User: The target is an Arf-GAP domain-containing protein from rosids: MNEKASVTKELNARHRKIIEGLLKLPENRECADCKAKGPRWASVNLGIFICMQCSGIHRSLGVHISKVRSATLDTWLPEQVAFIQCKLFVRS

The starting binder is an antibody Fv: VH: QVELVQSGAEVKKPGESLKISCKGSGYTSTSSIFGWVRQAPGKGLEWMGIILPKYGITRYSPSFQGQVTISADKSISTAYLQWSSLKASDTAMYYCARIVFTPGEGYSTYWGQGTLVTVSS VL: DIALTQPASVSGSPGQSITISCTGTSSDVVDFDLLSWYQQHPGKAPKLMIYEATKRPSGVSNRFSGSKSGNTASLTISGLQAEDEADYYCSSYSDSVDSHVFGGGTKLTVL

This is the structural model for those sequences.
């Protein structure tokens, strides 16, 4: 794991498929904070899916508290994808 | 109908302990975030720290790390600010702020009325 | 040591526009995309006027607008009114301080 944000196009495509599958899980169909339907953002260090408005609040907290990524548009690091998968499997 | 009500003014001596509170009214199934801000008499605002009770996260501004304790009881929507040993320099107004995540609408921001703490011998 | 610098005071006449600046240090890593502006009347809690540099919360008059350029954010108040007389603070996260910070505050005097 390193700090660089570089990810191949092929790995990114696999990550997007994984994230899309996670979004279909019942527990992820609502924003973790406000329960709005269909969240498309995430806090990758908290391991939660959030709506666009709540993502704005999370961004304003600073990255040391919450690191925000789009679930559909941004490139995630491999360890971020692995972390959210692991967190959800422990719950289920 | 959410209100944010802080505990009343305090007059203390140096070395005494103190715990002040900030209570949100109304039930909610959504999360919230609490922050504490200090304002010394005639001075500007200072962030002290925040707490995210749902996620078990507390973060302090460096100048307040180890000087105060921020805690919360999410079952009663209350945040706390606590000193183990007050100093005269702790004399200030203390504001709490709360971000309440509202179902289907995002969020709302509320501020408490402030708690004046006076520490003098 | 001050991450966000504001003028100590500004003044204007009713009906005019005024601008309050908030400037980071040259290479500091204050995130101006996440900068907020707060209004505070004497003896009252702060009120959020602008968030994310340019956005107004519901219930805030469109006479208040925010902008940013480089390491400077600005709050502009048009159609100045007596009730706008207050202290104004900018606030954002500062990497050098490793915390959220407030600017030093600006006292706005109307007429």
């Amino acid at each position: 794991m390193n700090e660089k944000a570089s990810v191949t196009k092929e790995l990114n495509a696999r990550h997007r498929k994984i994230i899309e599958g996670l979004l279909k899980l019942p527990e992820n169909r609502e924003c973790a904070d406000c329960k709005a339907k269909g969240p498309r953002w995430a806090s990758v260090n908290l391991g939660i899916f959030i709506c666009m408005q709540c993502s704005g609040i999370h961004r304003s907290l600073g990255v040391h508290i919450s690191k925000v990524r789009s679930a559909t548009l941004d490139t995630w690091l491999p360890e971020q994808v692995a972390f959210i998968q692991c967190k959800l499997f422990v719950r289920s | 109908q959410v209100e944010l009500v802080q505990s009343g003014a305090e007059v203390k001596k140096p070395g005494e302990s103190l715990k002040i509170s900030c209570k949100g009214s109304g039930y909610t199934s959504t999360s919230s975030i609490f922050g504490w801000v200090r304002q010394a008499p005639g001075k500007g605002l200072e962030w002290m720290g925040i707490i995210l009770p749902k996620y078990g996260i507390t973060r302090y501004s460096p100048s307040f790390q180890g000087q105060v304790t921020i805690s919360a009881d999410k079952s009663i929507s209350t945040a706390y600010l606590q000193w183990s040993s007050l100093k005269a320099s702790d004399t200030a107004m203390y504001y709490c702020a709360r971000i309440v995540f509202t179902p289907g609408e995002g969020y709302s921001t509320y501020w408490g009325q402030g708690t004046l703490v006076t520490v003098s011998s | 040591d001050i991450a966000l610098t504001q003028p100590a005071s500004v003044s204007g006449s009713p009906g005019q526009s005024i601008t309050i600046s908030c400037t980071g240090t040259s290479s500091d890593v204050v995130d101006f995309d996440l900068l907020s502006w707060y209004q505070q009347h004497p003896g009252k809690a702060p009120k959020l006027m602008i968030y994310e540099a340019t956005k107004r919360p519901s219930g805030v008059s469109n006479r208040f607008s925010g902008s940013k350029s480089g390491n400077t954010a600005s709050l502009t108040i048009s159609g100045l009114q007596a009730e706008d007389e207050a202290d104004y603070y900018c606030s954002s996260y500062s990497d050098s301080v490793d915390s959220h910070v407030f600017g030093g505050g600006t006292k706005l005097t109307v007429l």

Where do they meet?

Advisor: All structures and binding effects here are model predictions, with nothing measured. Numbering runs sequentially along each chain. The heavy CDR loops cover target Asp33 and a hydrophobic surface including Leu46, Ile48, Ile57, Leu61 and Ile65. The light chain meets a helix end and the following loop, from target Arg59 to His64.

User: Is heavy leucine 52 to lysine enhancing, neutral or detrimental for affinity?

Advisor: Strongly detrimental, by prediction. In CDR-H2, Leu52 rests against target Ile65. The variant cannot be placed reliably, perhaps because lysine brings charge onto a nonpolar surface.

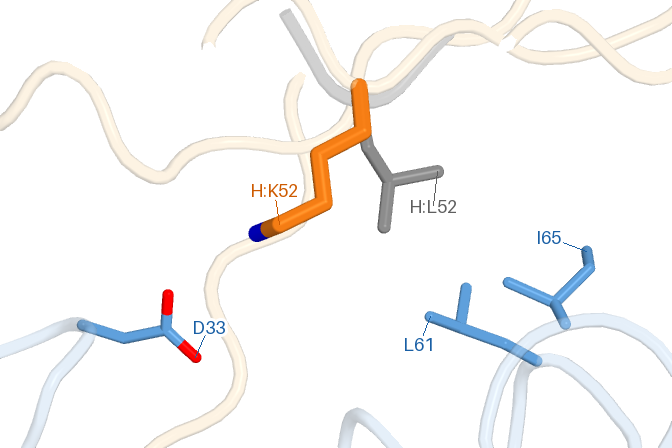
Heavy leucine 52 to lysine is overlaid on the parent pose, with the old side chain gray, the new orange, and target Asp33, Leu61 and Ile65 blue. Throughout, dashed lines are the polar contacts of just the one model drawn; a bond that most other predictions lack is treated as absent in the text.

User: Does heavy tyrosine 55 to asparagine, with heavy tyrosine 107 to leucine, strengthen the hold?

Advisor: No, predicted binding gets much weaker. Heavy Tyr55 hydrogen-bonds to target Asp33 and lies against it, Leu46 and Ile48, while heavy Tyr107 in CDR-H3 meets target Ile57. Without both rings no dependable pose emerges, and their effects cannot be separated here.

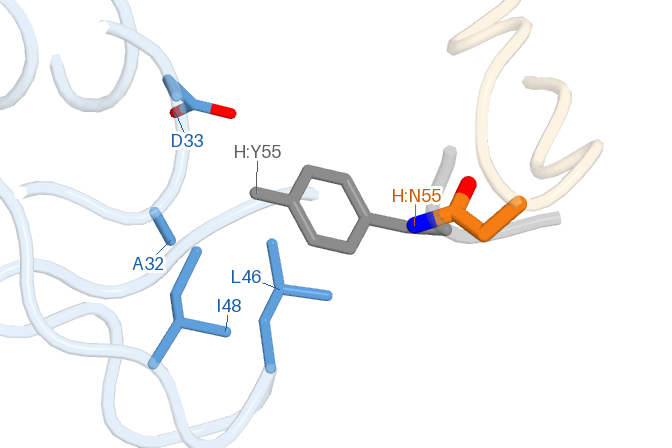
Heavy tyrosine 55 to asparagine is overlaid on the parent pose near target Asp33, Leu46 and Ile48.

User: Does binding survive heavy leucine 52 to tyrosine plus heavy tyrosine 107 to leucine?

Advisor: No, it is predicted to weaken sharply. The side chains facing target Ile65 and Ile57 both change, and the pose becomes uncertain. Tyrosine may crowd heavy position 52, but either substitution could be responsible.

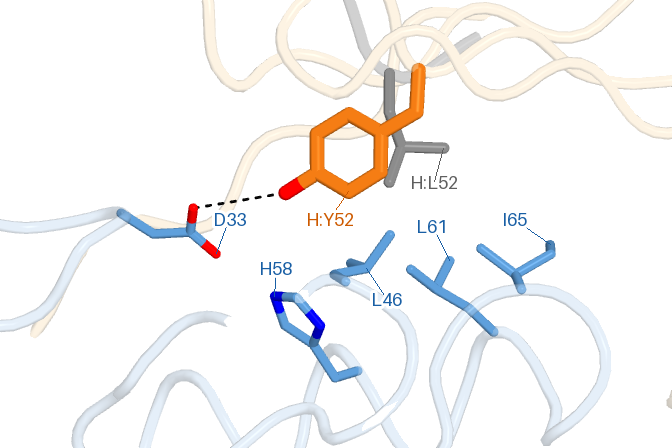
Heavy leucine 52 to tyrosine appears with target His58, Leu61 and Ile65.

User: How would you classify heavy lysine 54 to methionine with light tyrosine 93 to glutamate?

Advisor: Strongly detrimental in the model, with no trustworthy pose. Heavy Lys54 hydrogen-bonds to the backbone of target Ala32, which methionine's side chain cannot do. Light Tyr93 in CDR-L3 lies against target Gly62 and His64, hydrogen-bonding to the latter, and glutamate replaces that ring with a charge. Either change may matter.

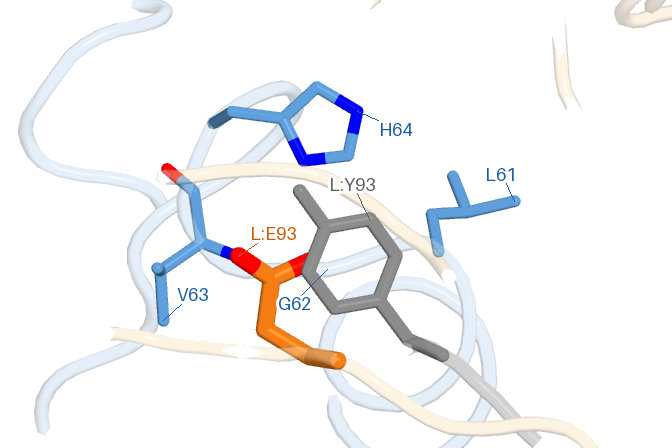
Light tyrosine 93 to glutamate appears with target Gly62 and His64.

User: Does heavy tyrosine 55 to methionine alone strengthen binding?

Advisor: No, predicted binding falls steeply, leaving no reliable placement. Methionine is hydrophobic but lacks the ring and hydroxyl, suggesting that greasiness alone is insufficient beside target Asp33, Leu46 and Ile48. The parent sequence is still the starting one.

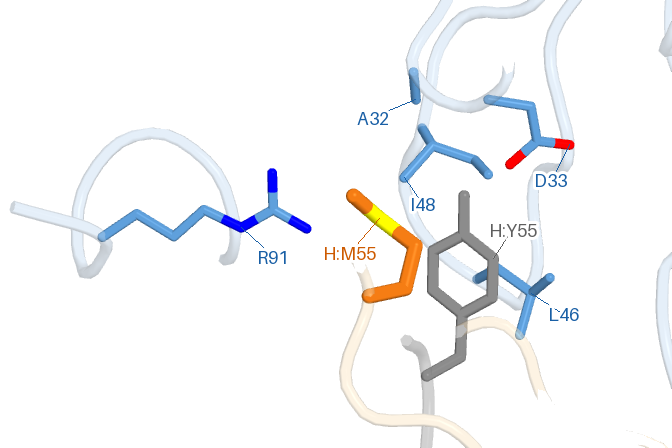
Heavy tyrosine 55 to methionine appears with target Asp33, Leu46 and Ile48.

User: Does binding survive heavy tyrosine 107 to arginine intact?

Advisor: Yes, and it is predicted to improve, so this becomes the parent sequence. Tyrosine leans on target Ile57, whereas arginine only grazes target Ser60. A flexible, charged residue may suit a partly exposed position, but the contacts do not explain the gain.

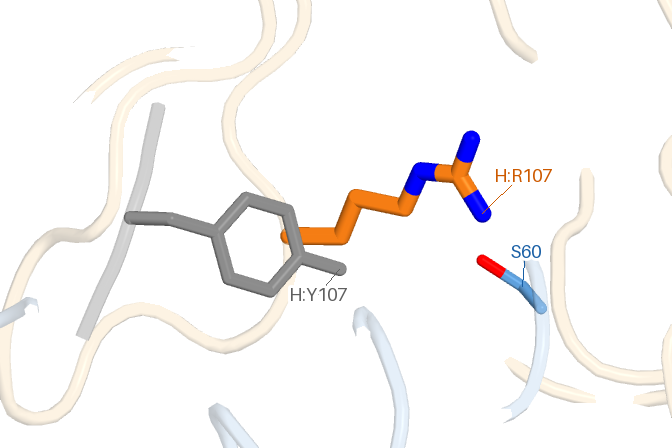
Heavy tyrosine 107 to arginine appears near target Ser60, with the old binder overlaid on the new pose.

User: Classify heavy arginine 59 to glutamine.

Advisor: Enhancing, by prediction, and it is carried forward. In CDR-H2, arginine contacts target His64 and Ile65, and glutamine keeps the Ile65 contact. A shorter, neutral side chain plausibly sits more comfortably beside that hydrophobic residue.

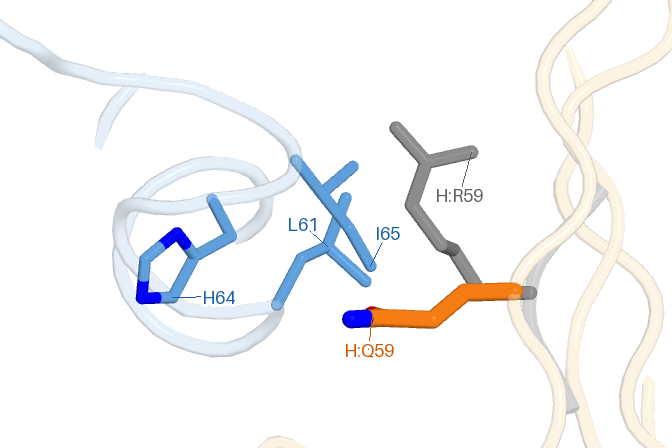
Heavy arginine 59 to glutamine appears with target His64 and Ile65.

User: Does heavy isoleucine 33 to phenylalanine tighten the hold?

Advisor: No, modelled binding gets much weaker. This CDR-H1 residue trades target Leu61 for Asp33, Ile57 and His58. Heavy Leu52 loses target Ile65, which heavy Ile57 picks up, and heavy Phe101 exchanges target Asp33 and His58 for Gln53. The larger ring seems to disrupt its neighbours' packing.

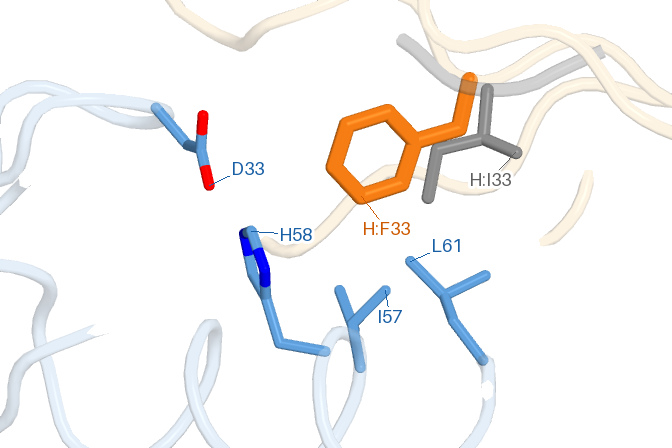
Heavy isoleucine 33 to phenylalanine appears with target Asp33, Ile57, His58 and Leu61.

User: Does binding survive heavy glycine 104 to serine with light tyrosine 93 to proline?

Advisor: Yes, and predicted affinity improves, so both join the parent sequence. Heavy Gly104 makes a backbone hydrogen bond to target Gln53, which serine merely brushes. Light Pro93 skims target Ser60, Leu61 and Gly62, replacing tyrosine's packing against Gly62 and His64, and light His100 loses a hydrogen bond to the target Leu61 backbone. These losses leave the gain unexplained. Loop stiffening is possible, but neither substitution can be credited alone.

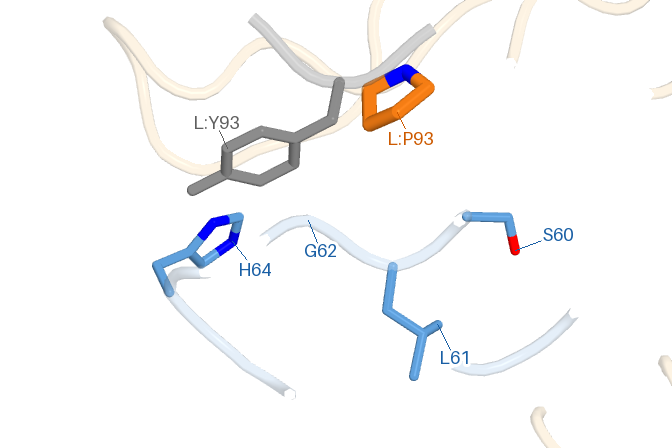
Light tyrosine 93 to proline appears with target Ser60, Leu61, Gly62 and His64.

User: Is heavy tyrosine 55 to valine enhancing, neutral or detrimental?

Advisor: Strongly detrimental in the prediction, with no credible pose. Valine's side chain cannot hydrogen-bond to target Asp33 and is probably too short to cover Leu46 and Ile48.

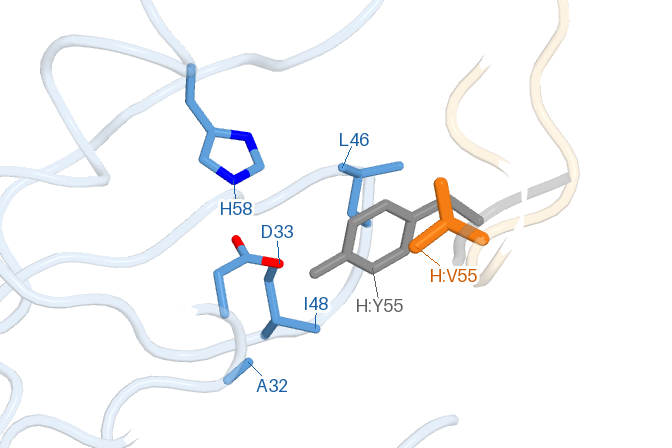
Heavy tyrosine 55 to valine is overlaid on the parent pose near target Asp33, Leu46 and Ile48.

User: Does heavy arginine 107 to leucine, with light proline 93 to tyrosine, strengthen binding?

Advisor: No, it is expected to get far weaker, and the pose is unresolved. In the current parent, heavy Arg107 rests against target Ile57, while light Pro93 skims target Ser60 to Gly62. Removing the charge, restoring the ring, or both could be costly.

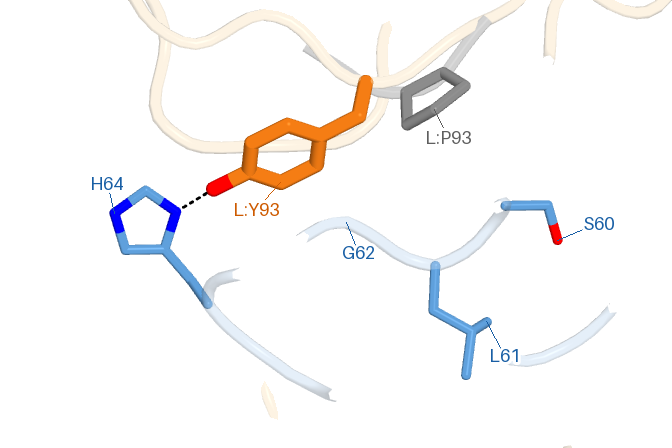
Light proline 93 to tyrosine appears with target Ser60, Leu61, Gly62 and His64.

User: Does binding survive heavy threonine 102 to serine?

Advisor: Yes, essentially intact in the model, though the substitution is not kept. Either CDR-H3 residue only grazes target Cys34, Gln53 and Cys54, so threonine's methyl seems dispensable, even though heavy Ser31 loses its packing against target Asp33.

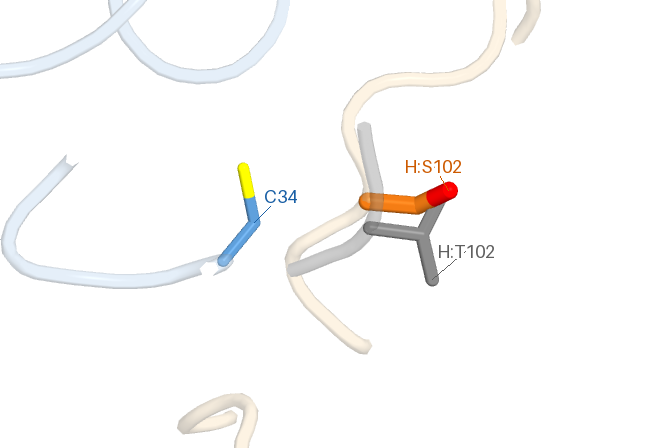
Heavy threonine 102 to serine appears with target Cys34.

User: Classify light aspartate 95 to arginine.

Advisor: Neutral, by prediction, so the parent sequence stays. Aspartate brushes target Val63 and His64, arginine only Val63, and heavy Glu105 gains contact with target Gln53. Tolerating a charge reversal suggests this CDR-L3 position is peripheral.

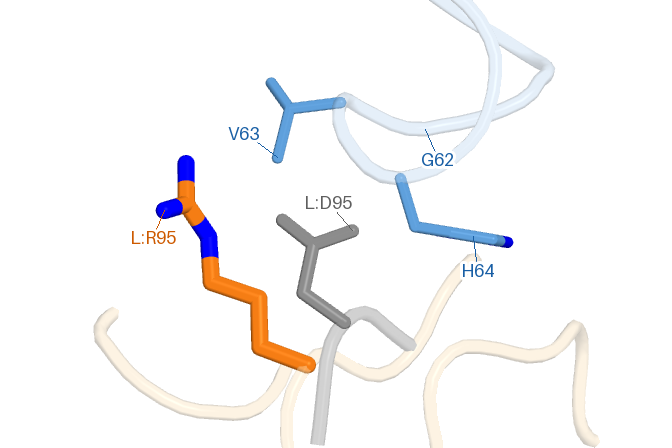
Light aspartate 95 to arginine appears with target Val63 and His64.

User: Does heavy arginine 107 to tryptophan strengthen the hold?

Advisor: No, predicted binding gets weaker. Both residues contact target Ile57, but heavy Phe101 loses target His58 and takes over target Cys34 from heavy Pro103. The bulky indole may shift how CDR-H3 sits.

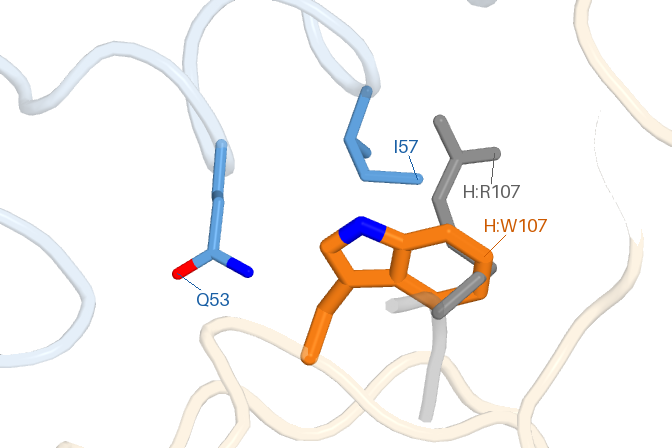
Heavy arginine 107 to tryptophan appears near target Gln53 and Ile57, with the old binder overlaid on the new pose.

User: Does binding survive reverting heavy arginine 107 to tyrosine?

Advisor: No, it weakens greatly in the model. Tyrosine still meets target Ile57, and heavy Phe101 adds target Cys34, so contacts do not account for the drop. Arginine's charge or flexibility may be what counts.

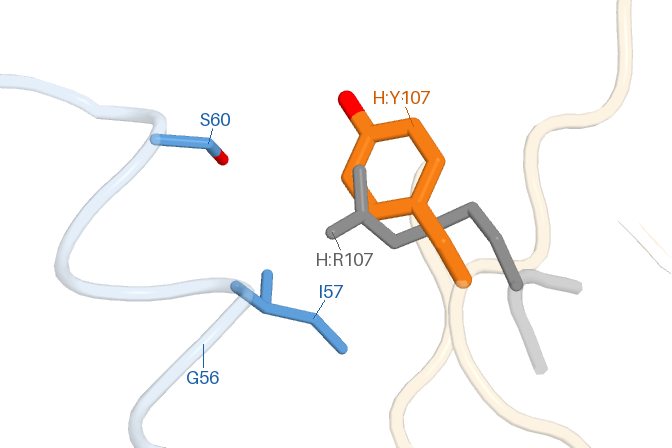
Heavy arginine 107 to tyrosine appears with target Gly56, Ile57 and Ser60.

User: How would you classify heavy proline 103 to tyrosine with light proline 93 to serine?

Advisor: Neutral for predicted affinity, and neither is kept. Heavy position 103 moves its contact from target Cys34 to Ala36. Light Ser93 replaces proline's glancing contacts with a hydrogen bond to the target Leu61 backbone, and the heavy Ser104 backbone bonds to target Gln53. The new bonds may be offset by the flexibility that comes from losing both prolines.

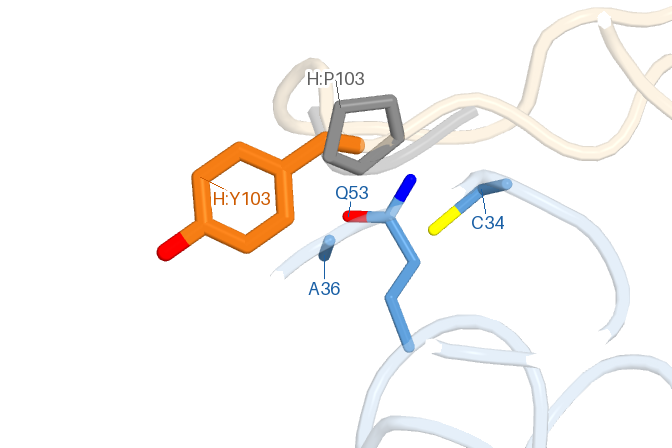
Heavy proline 103 to tyrosine appears with target Cys34, Ala36 and Gln53.

User: Which design is best overall?

Advisor: The predictions favor this sequence: VH: QVELVQSGAEVKKPGESLKISCKGSGYTSTSSIFGWVRQAPGKGLEWMGIILPKYGITQYSPSFQGQVTISADKSISTAYLQWSSLKASDTAMYYCARIVFTPSEGRSTYWGQGTLVTVSS VL: DIALTQPASVSGSPGQSITISCTGTSSDVVDFDLLSWYQQHPGKAPKLMIYEATKRPSGVSNRFSGSKSGNTASLTISGLQAEDEADYYCSSPSDSVDSHVFGGGTKLTVL

It carries heavy arginine 59 to glutamine, glycine 104 to serine and tyrosine 107 to arginine, plus light tyrosine 93 to proline. It is predicted to bind far better than the start, with moderate confidence in the interface.

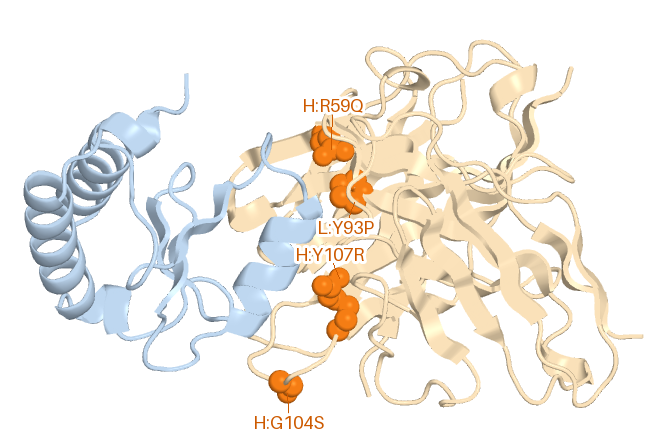
The final complex shows the target pale blue, the binder pale orange, and side chains changed from the start as orange spheres.

User: What does this target want from a binder?

Advisor: The predictions favor fitted hydrophobic packing edged with hydrogen bonds. Aliphatic heavy Ile33 and Leu52 cover target Leu61 and Ile65, while heavy Tyr55 offers a ring to target Leu46 and Ile48 and a hydrogen bond to Asp33. Heavy Ile99 and Phe101 cover target Ile57, and light Leu34 and His100 meet the helix end, although no variant tests these four.

Arginine is preferred at heavy 107, and neutral glutamine at heavy 59, where it hydrogen-bonds to target His64 in the final model. Heavy Ser104 and light Pro93 are supported as a pair, while heavy 102 and light 95 appear tolerant. The predictions argue against lysine at heavy 52, aromatic bulk at heavy 33 or 107, and replacing heavy Tyr55.